# Side-chain substitutions in a minibinder against a DUF4304 protein

A surface that mixes aromatic rings with carboxylates poses a chemical problem: a binder must cover the rings without stranding nearby charges away from water. The target here, a DUF4304 domain-containing protein from Chloroflexota, presents such a surface to an 87-residue minibinder. The structures are models, and every effect on binding is a prediction drawn from them, not a measurement.

Target sequence: MPKPKLTPEVKLQADAIVARFNVEQLRGQSWAHYVTNYRGAHLYLGHQRGGRFWPICRLTYTGDMNRWEFAIYKYSDEAYDPDEWFFTGAEEVDGTIEGAMRAGLKAYPP

Starting binder sequence: SALEEIARKFGLSEDEERRIRDVIEDVRRQLEESGMEKEEVREIFYSFLRNVKALGIEDQELIDAIRGVVKEIIEAAQRRERRRRQQ

Computed backbone of the complex, before any changes:
């Protein structure tokens, strides 16, 4: 069975969540603001610096805004690893986009 | 035990240590009841992390130490399952 795709409505909601997080949690730290990129059912969160996207994590939509699957980006492997559970900040992963962003800040402090 | 060492290092009360122990033992039980599929183990681990957070622990070093204990538990269970499947 194919995985659910990110509809425009889901993307709008996700973008709003990320924008709100940036304003409320990362005020005055524009270099640390998250940007979003979408491909298929995946939402890629990272930072845009020096004309380059610096990946932090990937979220995979399951059809529920509170049950996103999480994969941390591992720079040593240049890959997202959904089976890597043992990183600082893993306790923040709760199925939400907000939880993923909190995890990212702990795993990759700006 | 590893938890007893953590309790000493972080100065945990007996009640705090007991609550953390209960969360860890719940992981052991869930692993024993599971089929050890990747998705099942992942869900057990995230349930564990939610339970740790629900205890109100804010000390990141303590959270990291507890996660390390569960890492060893999960890895041991995975090694046992691999040996079983290789017969």
């Amino acid at each position: 069975m194919p995985k659910p795709k990110l509809t425009p409505e889901v993307k709008l909601q996700a973008d709003a969540i990320v924008a709100r997080f940036n304003v409320e949690q990362l005020r005055g730290q524009s270099w640390a603001h998250y940007v979003t990129n979408y491909r298929g059912a995946h939402l890629y969160l990272g930072h845009q610096r020096g004309g380059r996207f610096w990946p932090i994590c990937r979220l995979t939509y399951t059809g529920d805004m509170n049950r996103w699957e999480f994969a941390i980006y591992k720079y040593s492997d240049e890959a997202y690893d959904p089976d890597e559970w043992f990183f600082t900040g893993a306790e923040e992963v709760d199925g939400t986009i907000e939880g993923a962003m909190r995890a990212g800040l702990k795993a990759y402090p700006p | 035990s590893a938890l007893e060492e953590i309790a000493r290092k972080f100065g945990l009360s007996e009640d705090e240590e007991r609550r953390i122990r209960d969360v860890i033992e719940d992981v052991r039980r869930q692993l024993e009841e599971s089929g050890m599929e990747k998705e099942e183990v992942r869900e057990i681990f995230y349930s564990f992390l939610r339970n740790v957070k629900a205890l109100g622990i804010e000390d990141q070093e303590l959270i990291d130490a507890i996660r390390g204990v569960v890492k060893e538990i999960i890895e041991a269970a995975q090694r046992r399952e691999r040996r079983r499947r290789q017969q």

Binder helix 3 initially meets target Asp83, Trp85, Phe86 and the stretch from Ala90 to Val93, while helix 4 lies against target Trp85, Phe86, Thr88, Glu91 and Lys106. All substitutions are in the binder, and each design is compared with the parent, the best design so far.

## Design 1: aspartate 64 to phenylalanine

This substitution in helix 4 ranks worse. Asp64 sits near the like charge of target Glu91, yet replacing it leaves no reliable pose. A large nonpolar ring may be unsuited to this polar spot.

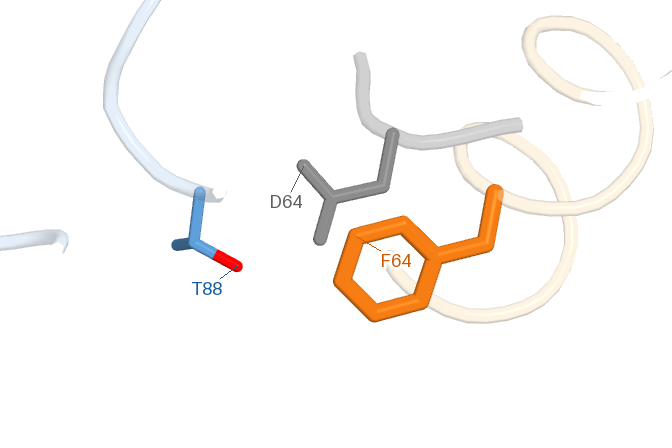
Aspartate 64 to phenylalanine near target Thr88, with the old side chain gray, the new one orange and target residues blue. Each close-up shows one of several predicted models, with close polar atoms joined by dashes; the text follows the consensus of the predictions, so the two can differ.

## Design 2: glutamine 60 to aspartate, arginine 67 to proline

Predicted affinity falls sharply with these helix 4 substitutions. In the parent, Gln60 hydrogen-bonds to target Glu91 and Lys106, and Arg67 touches target Phe86 and pairs with Glu91. The variant cannot be placed confidently. Proline may disrupt the helix and aspartate may repel Glu91, but their effects are not separable.

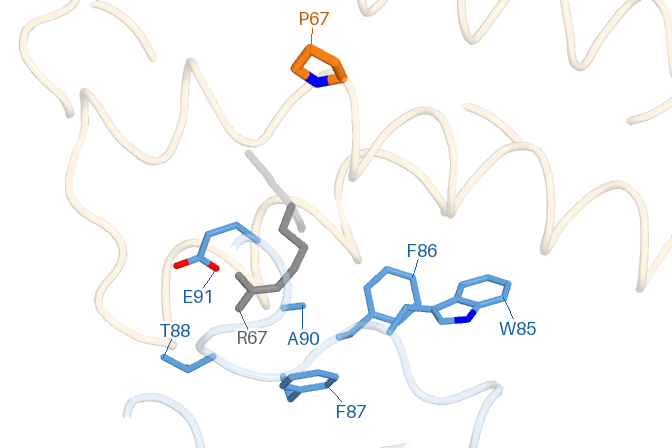
Arginine 67 to proline, overlaid on the parent's pose near target Phe86 and Glu91.

## Design 3: valine 41 to isoleucine, arginine 42 to tyrosine, tyrosine 46 to methionine

The ranking is essentially unchanged by these helix 3 substitutions, and the parent stays. Tyr42 gives up arginine's salt bridge to target Asp83 but still lies against target Trp85. Ile41 loses valine's hold on that ring, and Met46 only grazes target Trp85 and Val93, where tyrosine rests on Val93. The contacts do not explain why these losses are tolerated.

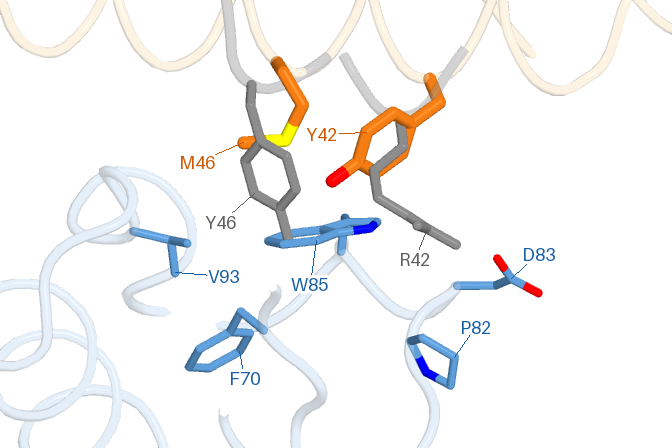
Arginine 42 to tyrosine and tyrosine 46 to methionine, with target Asp83, Trp85 and Val93.

## Design 4: lysine 53 to tyrosine, arginine 67 to phenylalanine

The calculation strongly disfavors this pair, in helices 3 and 4 respectively. The parent's Lys53 and Arg67 form salt bridges with target Glu92 and Glu91, which neutral rings cannot do. Lost charge or added bulk could be responsible, but no dependable pose emerges to distinguish them.

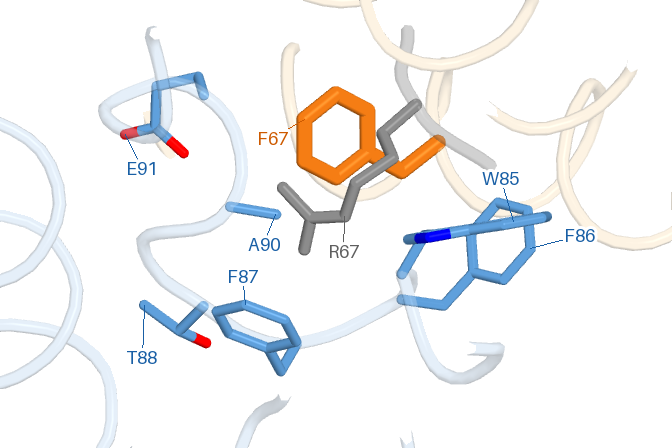
Arginine 67 to phenylalanine beside target Phe86 and Glu91.

## Design 5: lysine 38 to arginine, aspartate 59 to asparagine

Predicted affinity rises, and this design becomes the parent. In helix 3, Arg38 keeps lysine's salt bridge to target Asp83 and adds packing against it. Loop residue 59 has no stable target contact in either form, although removing its negative charge might help near an acidic surface. Either substitution could account for the gain.

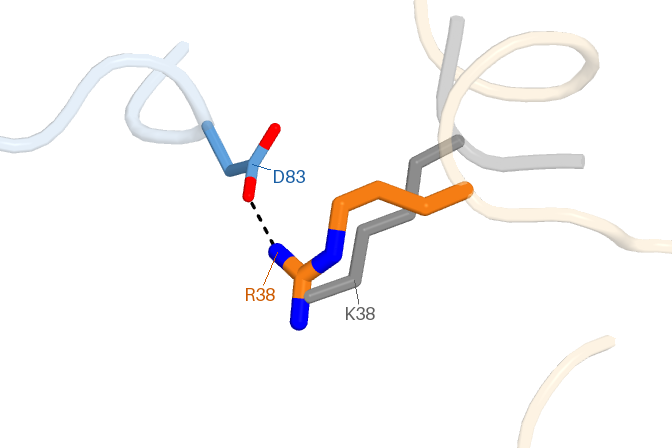
Lysine 38 to arginine beside target Asp83.

## Design 6: arginine 42 to alanine

This single substitution in helix 3 is predicted to diminish binding greatly. The parent's Arg42 lies against target Trp85, and with alanine the pose becomes uncertain. Since tyrosine is tolerated in design 3, the position probably needs enough bulk to cover the indole more than it needs charge.

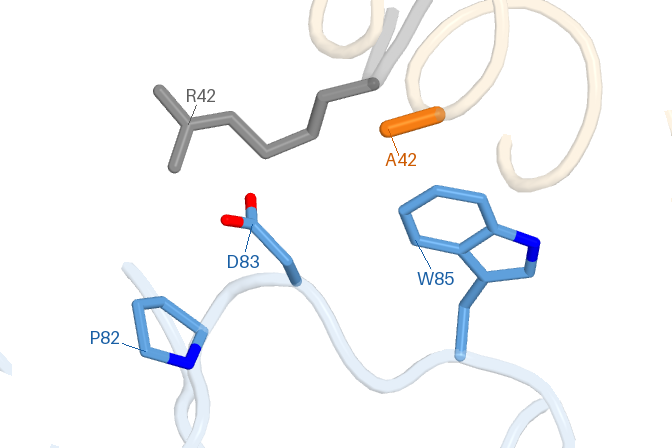
Arginine 42 to alanine near target Asp83 and Trp85.

## Design 7: arginine 38 to lysine, phenylalanine 45 to alanine, isoleucine 74 to phenylalanine

The modelled interaction gets stronger, and all three substitutions are carried forward. Lys38 retains the salt bridge to target Asp83, and Ala45 still touches target Trp85. In helix 4, Phe74 reaches target Phe86, whereas the parent's isoleucine has no lasting contact. Binder Arg67 also gains contacts with target Phe87 and Thr88, and Asp64 no longer sits close to target Glu91. The new aromatic pairing is a plausible contributor, though it is not isolated.

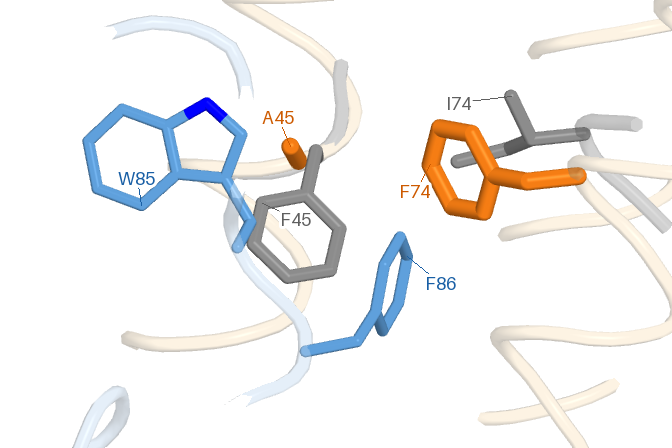
Phenylalanine 45 to alanine and isoleucine 74 to phenylalanine, with target Trp85 and Phe86.

## Design 8: arginine 67 to isoleucine

This helix 4 substitution ranks better and joins the parent. Arginine's salt bridge to target Glu91 disappears, as do its hydrogen bonds to target Thr88 and the Phe87 backbone. Ile67 simply rests on target Phe86, while binder Asp64 now packs against Thr88 and hydrogen-bonds to it. A compact hydrocarbon may suit this position by covering the ring and leaving Asp64 room. Lost charge at 67 alone is therefore unlikely to explain designs 2 and 4.

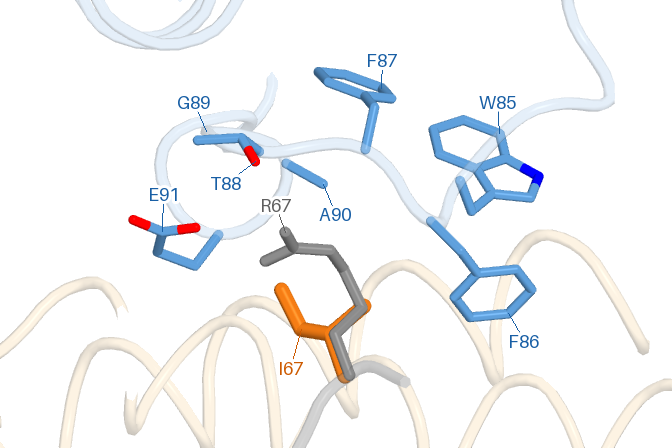
Arginine 67 to isoleucine among target Phe86, Thr88 and Glu91.

## Design 9: tyrosine 46 to proline, leucine 49 to tyrosine

Predicted affinity drops steeply with this helix 3 pair, and no convincing complex is found. In the parent, Tyr46 contacts target Trp85, and Leu49 fits against target Ala90 and Glu91. Proline could break the helix, and tyrosine could crowd leucine's space.

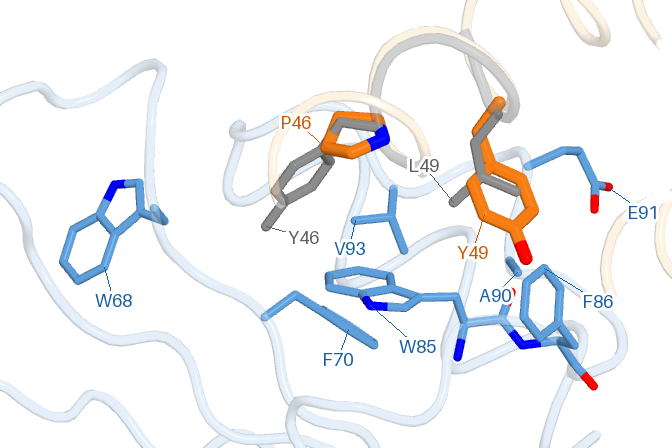
Tyrosine 46 to proline and leucine 49 to tyrosine, overlaid on the parent's pose near target Trp85, Ala90 and Glu91.

## Design 10: alanine 45 to isoleucine, tyrosine 46 to tryptophan

Together these helix 3 substitutions are predicted to boost binding, giving a new parent. Where both old residues touch only target Trp85, Ile45 also reaches target Phe86 and Trp46 also reaches target Val93. Binder Phe74 now meets Trp85, and Lys53 packs against target Glu91. Fuller coverage of the nonpolar patch probably underlies the joint gain.

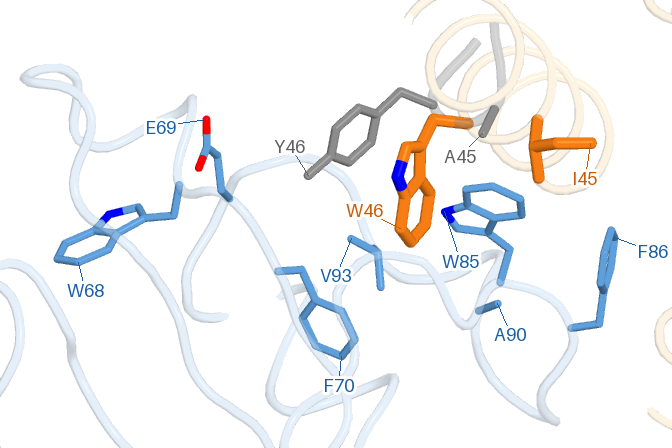
Alanine 45 to isoleucine and tyrosine 46 to tryptophan, with target Trp85, Phe86 and Val93.

## Design 11: lysine 38 to alanine, tryptophan 46 to tyrosine, aspartate 64 to glutamate

This combination ranks worse. Ala38 forfeits the salt bridge to target Asp83, and Tyr46 keeps target Val93 but loses Trp85. Glu64 preserves the hydrogen bond to target Thr88, although binder Gln60 no longer packs there. The reduced reach of helix 3 may be the cost.

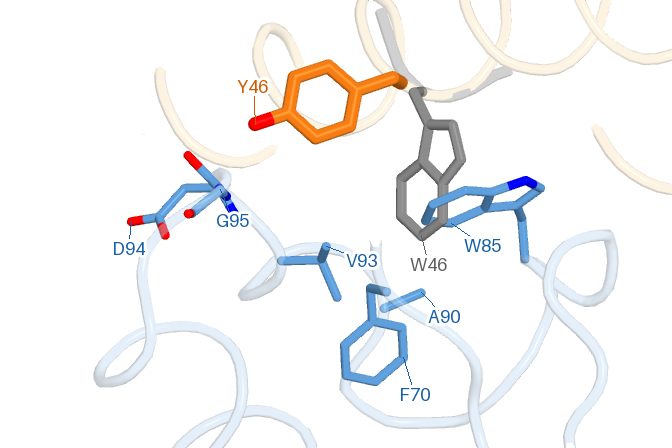
Tryptophan 46 to tyrosine near target Trp85 and Val93.

## Design 12: valine 41 to leucine, lysine 53 to threonine, lysine 71 to glutamate

The modelled interaction gets weaker. Leu41 loses contact with target Trp85, and Thr53 cannot replace lysine's salt bridge to target Glu92. In helix 4, Glu71 still touches target Phe86 but brings a like charge near target Glu84. Removing positive charge from this acidic interface is a reasonable, unproven explanation.

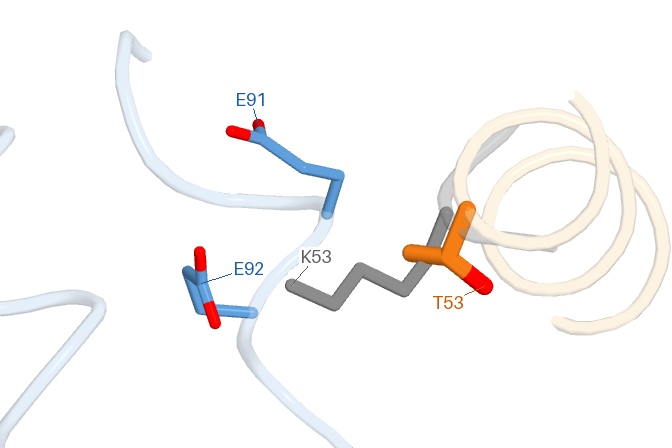
Lysine 53 to threonine beside target Glu91 and Glu92.

## Design 13: lysine 38 to phenylalanine, valine 41 to serine, lysine 71 to leucine

This design ranks far worse and has no trustworthy pose. The replaced residues contact target Asp83, Trp85 and Phe86, respectively. Phenylalanine cannot form a salt bridge and serine offers an indole little nonpolar surface, but no single cause can be assigned.

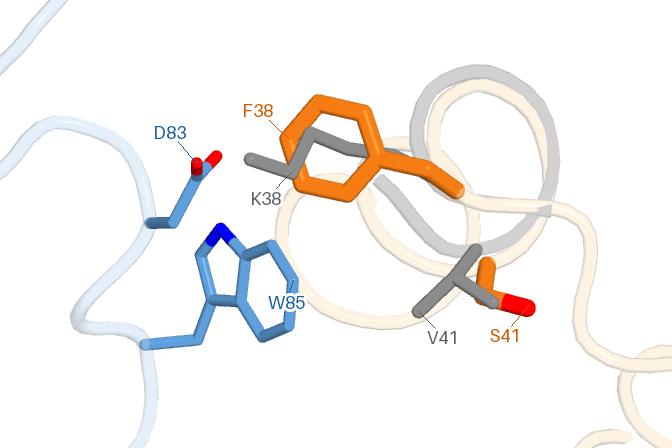
Lysine 38 to phenylalanine and valine 41 to serine, overlaid on the parent's pose near target Asp83 and Trp85.

## Design 14: isoleucine 45 to arginine, tryptophan 46 to tyrosine

The pair is heavily disfavored by the calculation. The binder shifts: Arg45 retains target Trp85 but loses Phe86, and Tyr46 leaves target Trp85 and Val93 to brush Trp68, Glu69 and Phe70. Salt bridges to target Asp83 give way to others elsewhere. Because tyrosine 46 occurs in earlier parents, a charge within the nonpolar patch at 45 is the likelier cause.

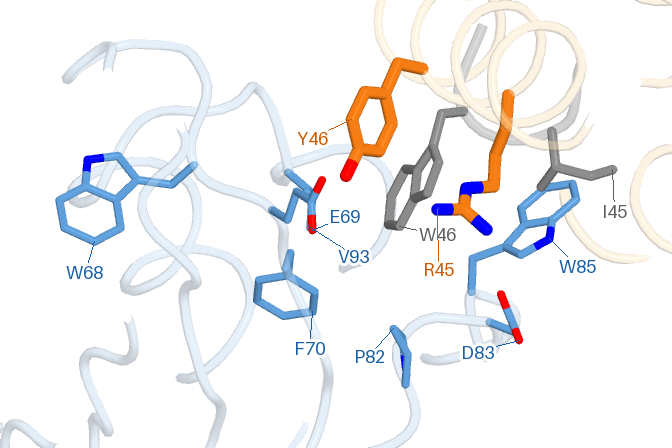
Isoleucine 45 to arginine and tryptophan 46 to tyrosine, with target Phe70, Trp85 and Val93.

## Design 15: lysine 38 to histidine

Predicted affinity holds about level, so the parent is retained. His38 hardly reaches target Asp83, and neither it nor binder Arg42 forms the parent's salt bridge there. These ion pairs apparently contribute little, perhaps because water competes for them.

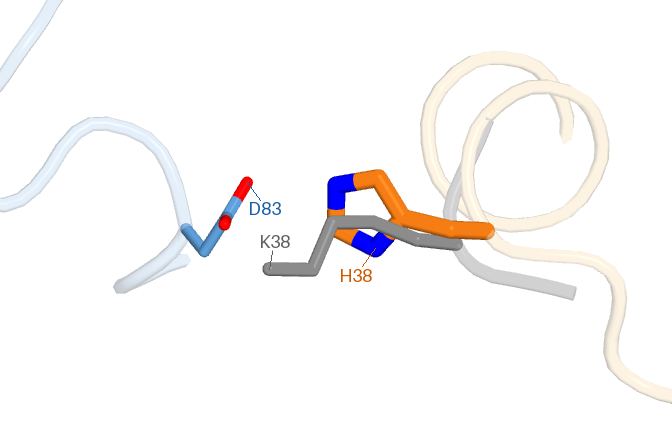
Lysine 38 to histidine beside target Asp83.

## Design 16: valine 70 to tyrosine

The modelled interaction becomes much weaker with this helix 4 substitution. Tyr70 packs against target Phe86, which valine only skims. However, binder Val41 and Arg42 lose target Trp85, Arg42 loses target Asp83, and Asp64 approaches target Glu91. The larger ring seems to gain its contact by unseating others.

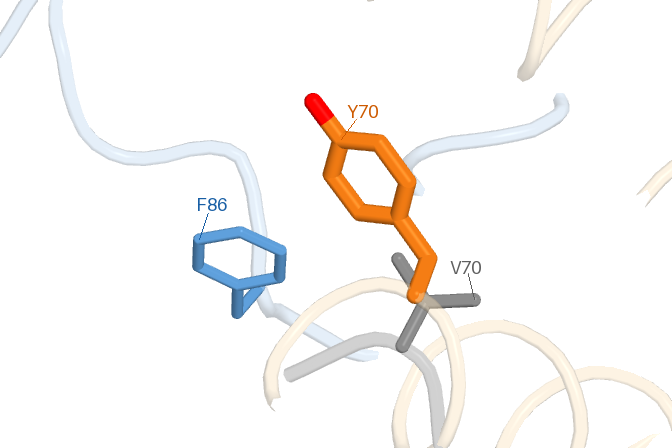
Valine 70 to tyrosine against target Phe86.

## Design 17: phenylalanine 74 to methionine

Predicted affinity falls. At this helix 4 position, both side chains touch target Trp85 and Phe86, so the contacts explain little beyond a renewed approach of binder Asp64 to target Glu91. A rigid ring may fit the aromatic pair better than a flexible thioether.

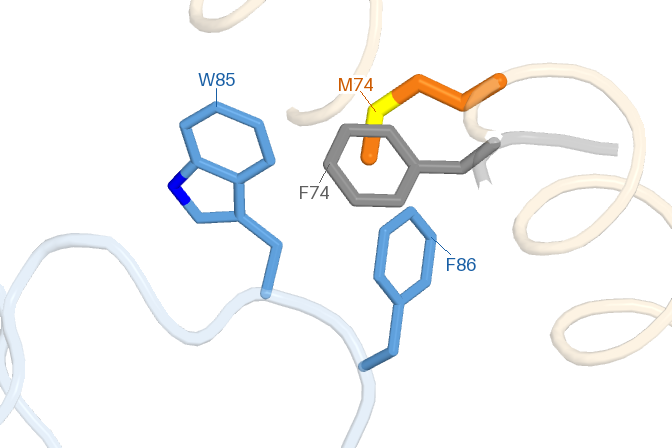
Phenylalanine 74 to methionine with target Trp85 and Phe86.

## Design 18: tryptophan 46 to phenylalanine, leucine 49 to glutamate

These helix 3 substitutions rank much worse, leaving the pose unresolved. Phenylalanine is smaller than the tryptophan spanning target Trp85 and Val93, and glutamate would put a carboxylate where leucine meets target Ala90 and Glu91. Repulsion is plausible, though either substitution may contribute.

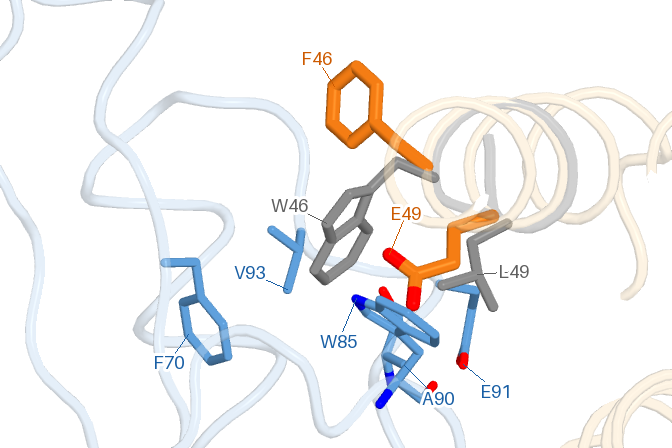
Tryptophan 46 to phenylalanine and leucine 49 to glutamate, overlaid on the parent's pose near target Trp85, Glu91 and Val93.

## The resulting binder

Design 10 is the best overall, ranking far above the start with a confidently predicted interface. It differs from the starting binder by Ile45, Trp46, Asn59, Ile67 and Phe74.

Final binder sequence: SALEEIARKFGLSEDEERRIRDVIEDVRRQLEESGMEKEEVREIIWSFLRNVKALGIENQELIDAIIGVVKEIFEAAQRRERRRRQQ

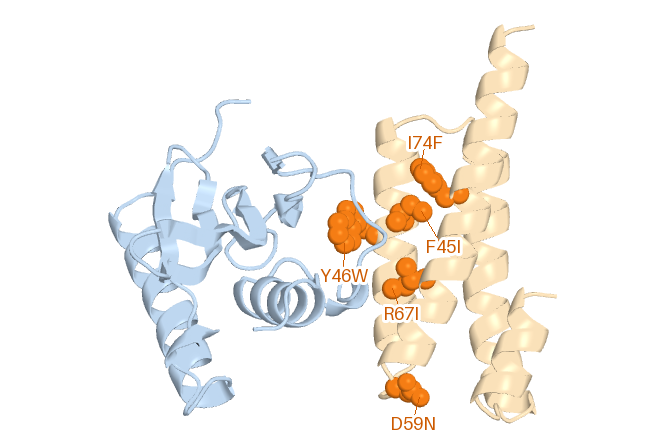
The final complex, with the target pale blue, the binder pale orange and side chains that differ from the start as orange spheres.

## What the target asks of a binder

The predictions favor close nonpolar coverage of target Trp85 and Phe86. On the binder, this means a large side chain at 42, compact hydrocarbons at 45 and 67, tryptophan at 46 and phenylalanine at 74, supported by Val41 and Leu49. The evidence is most direct at 42, 67 and 74, where single substitutions change the ranking.

Around this core, the favored design keeps Lys53 beside target Glu92, Lys71 against Phe86, Gln60 bonded to Glu91 and Lys106, and Asp64 bonded to Thr88. Salt bridges to target Asp83 appear dispensable. The calculation disfavors alanine at 42, phenylalanine at 64 and tyrosine at 70. Less certainly, because these occur only in combinations, it argues against proline in the contacting helices, charge at 45 or 49, and new carboxylates facing the target's acidic residues.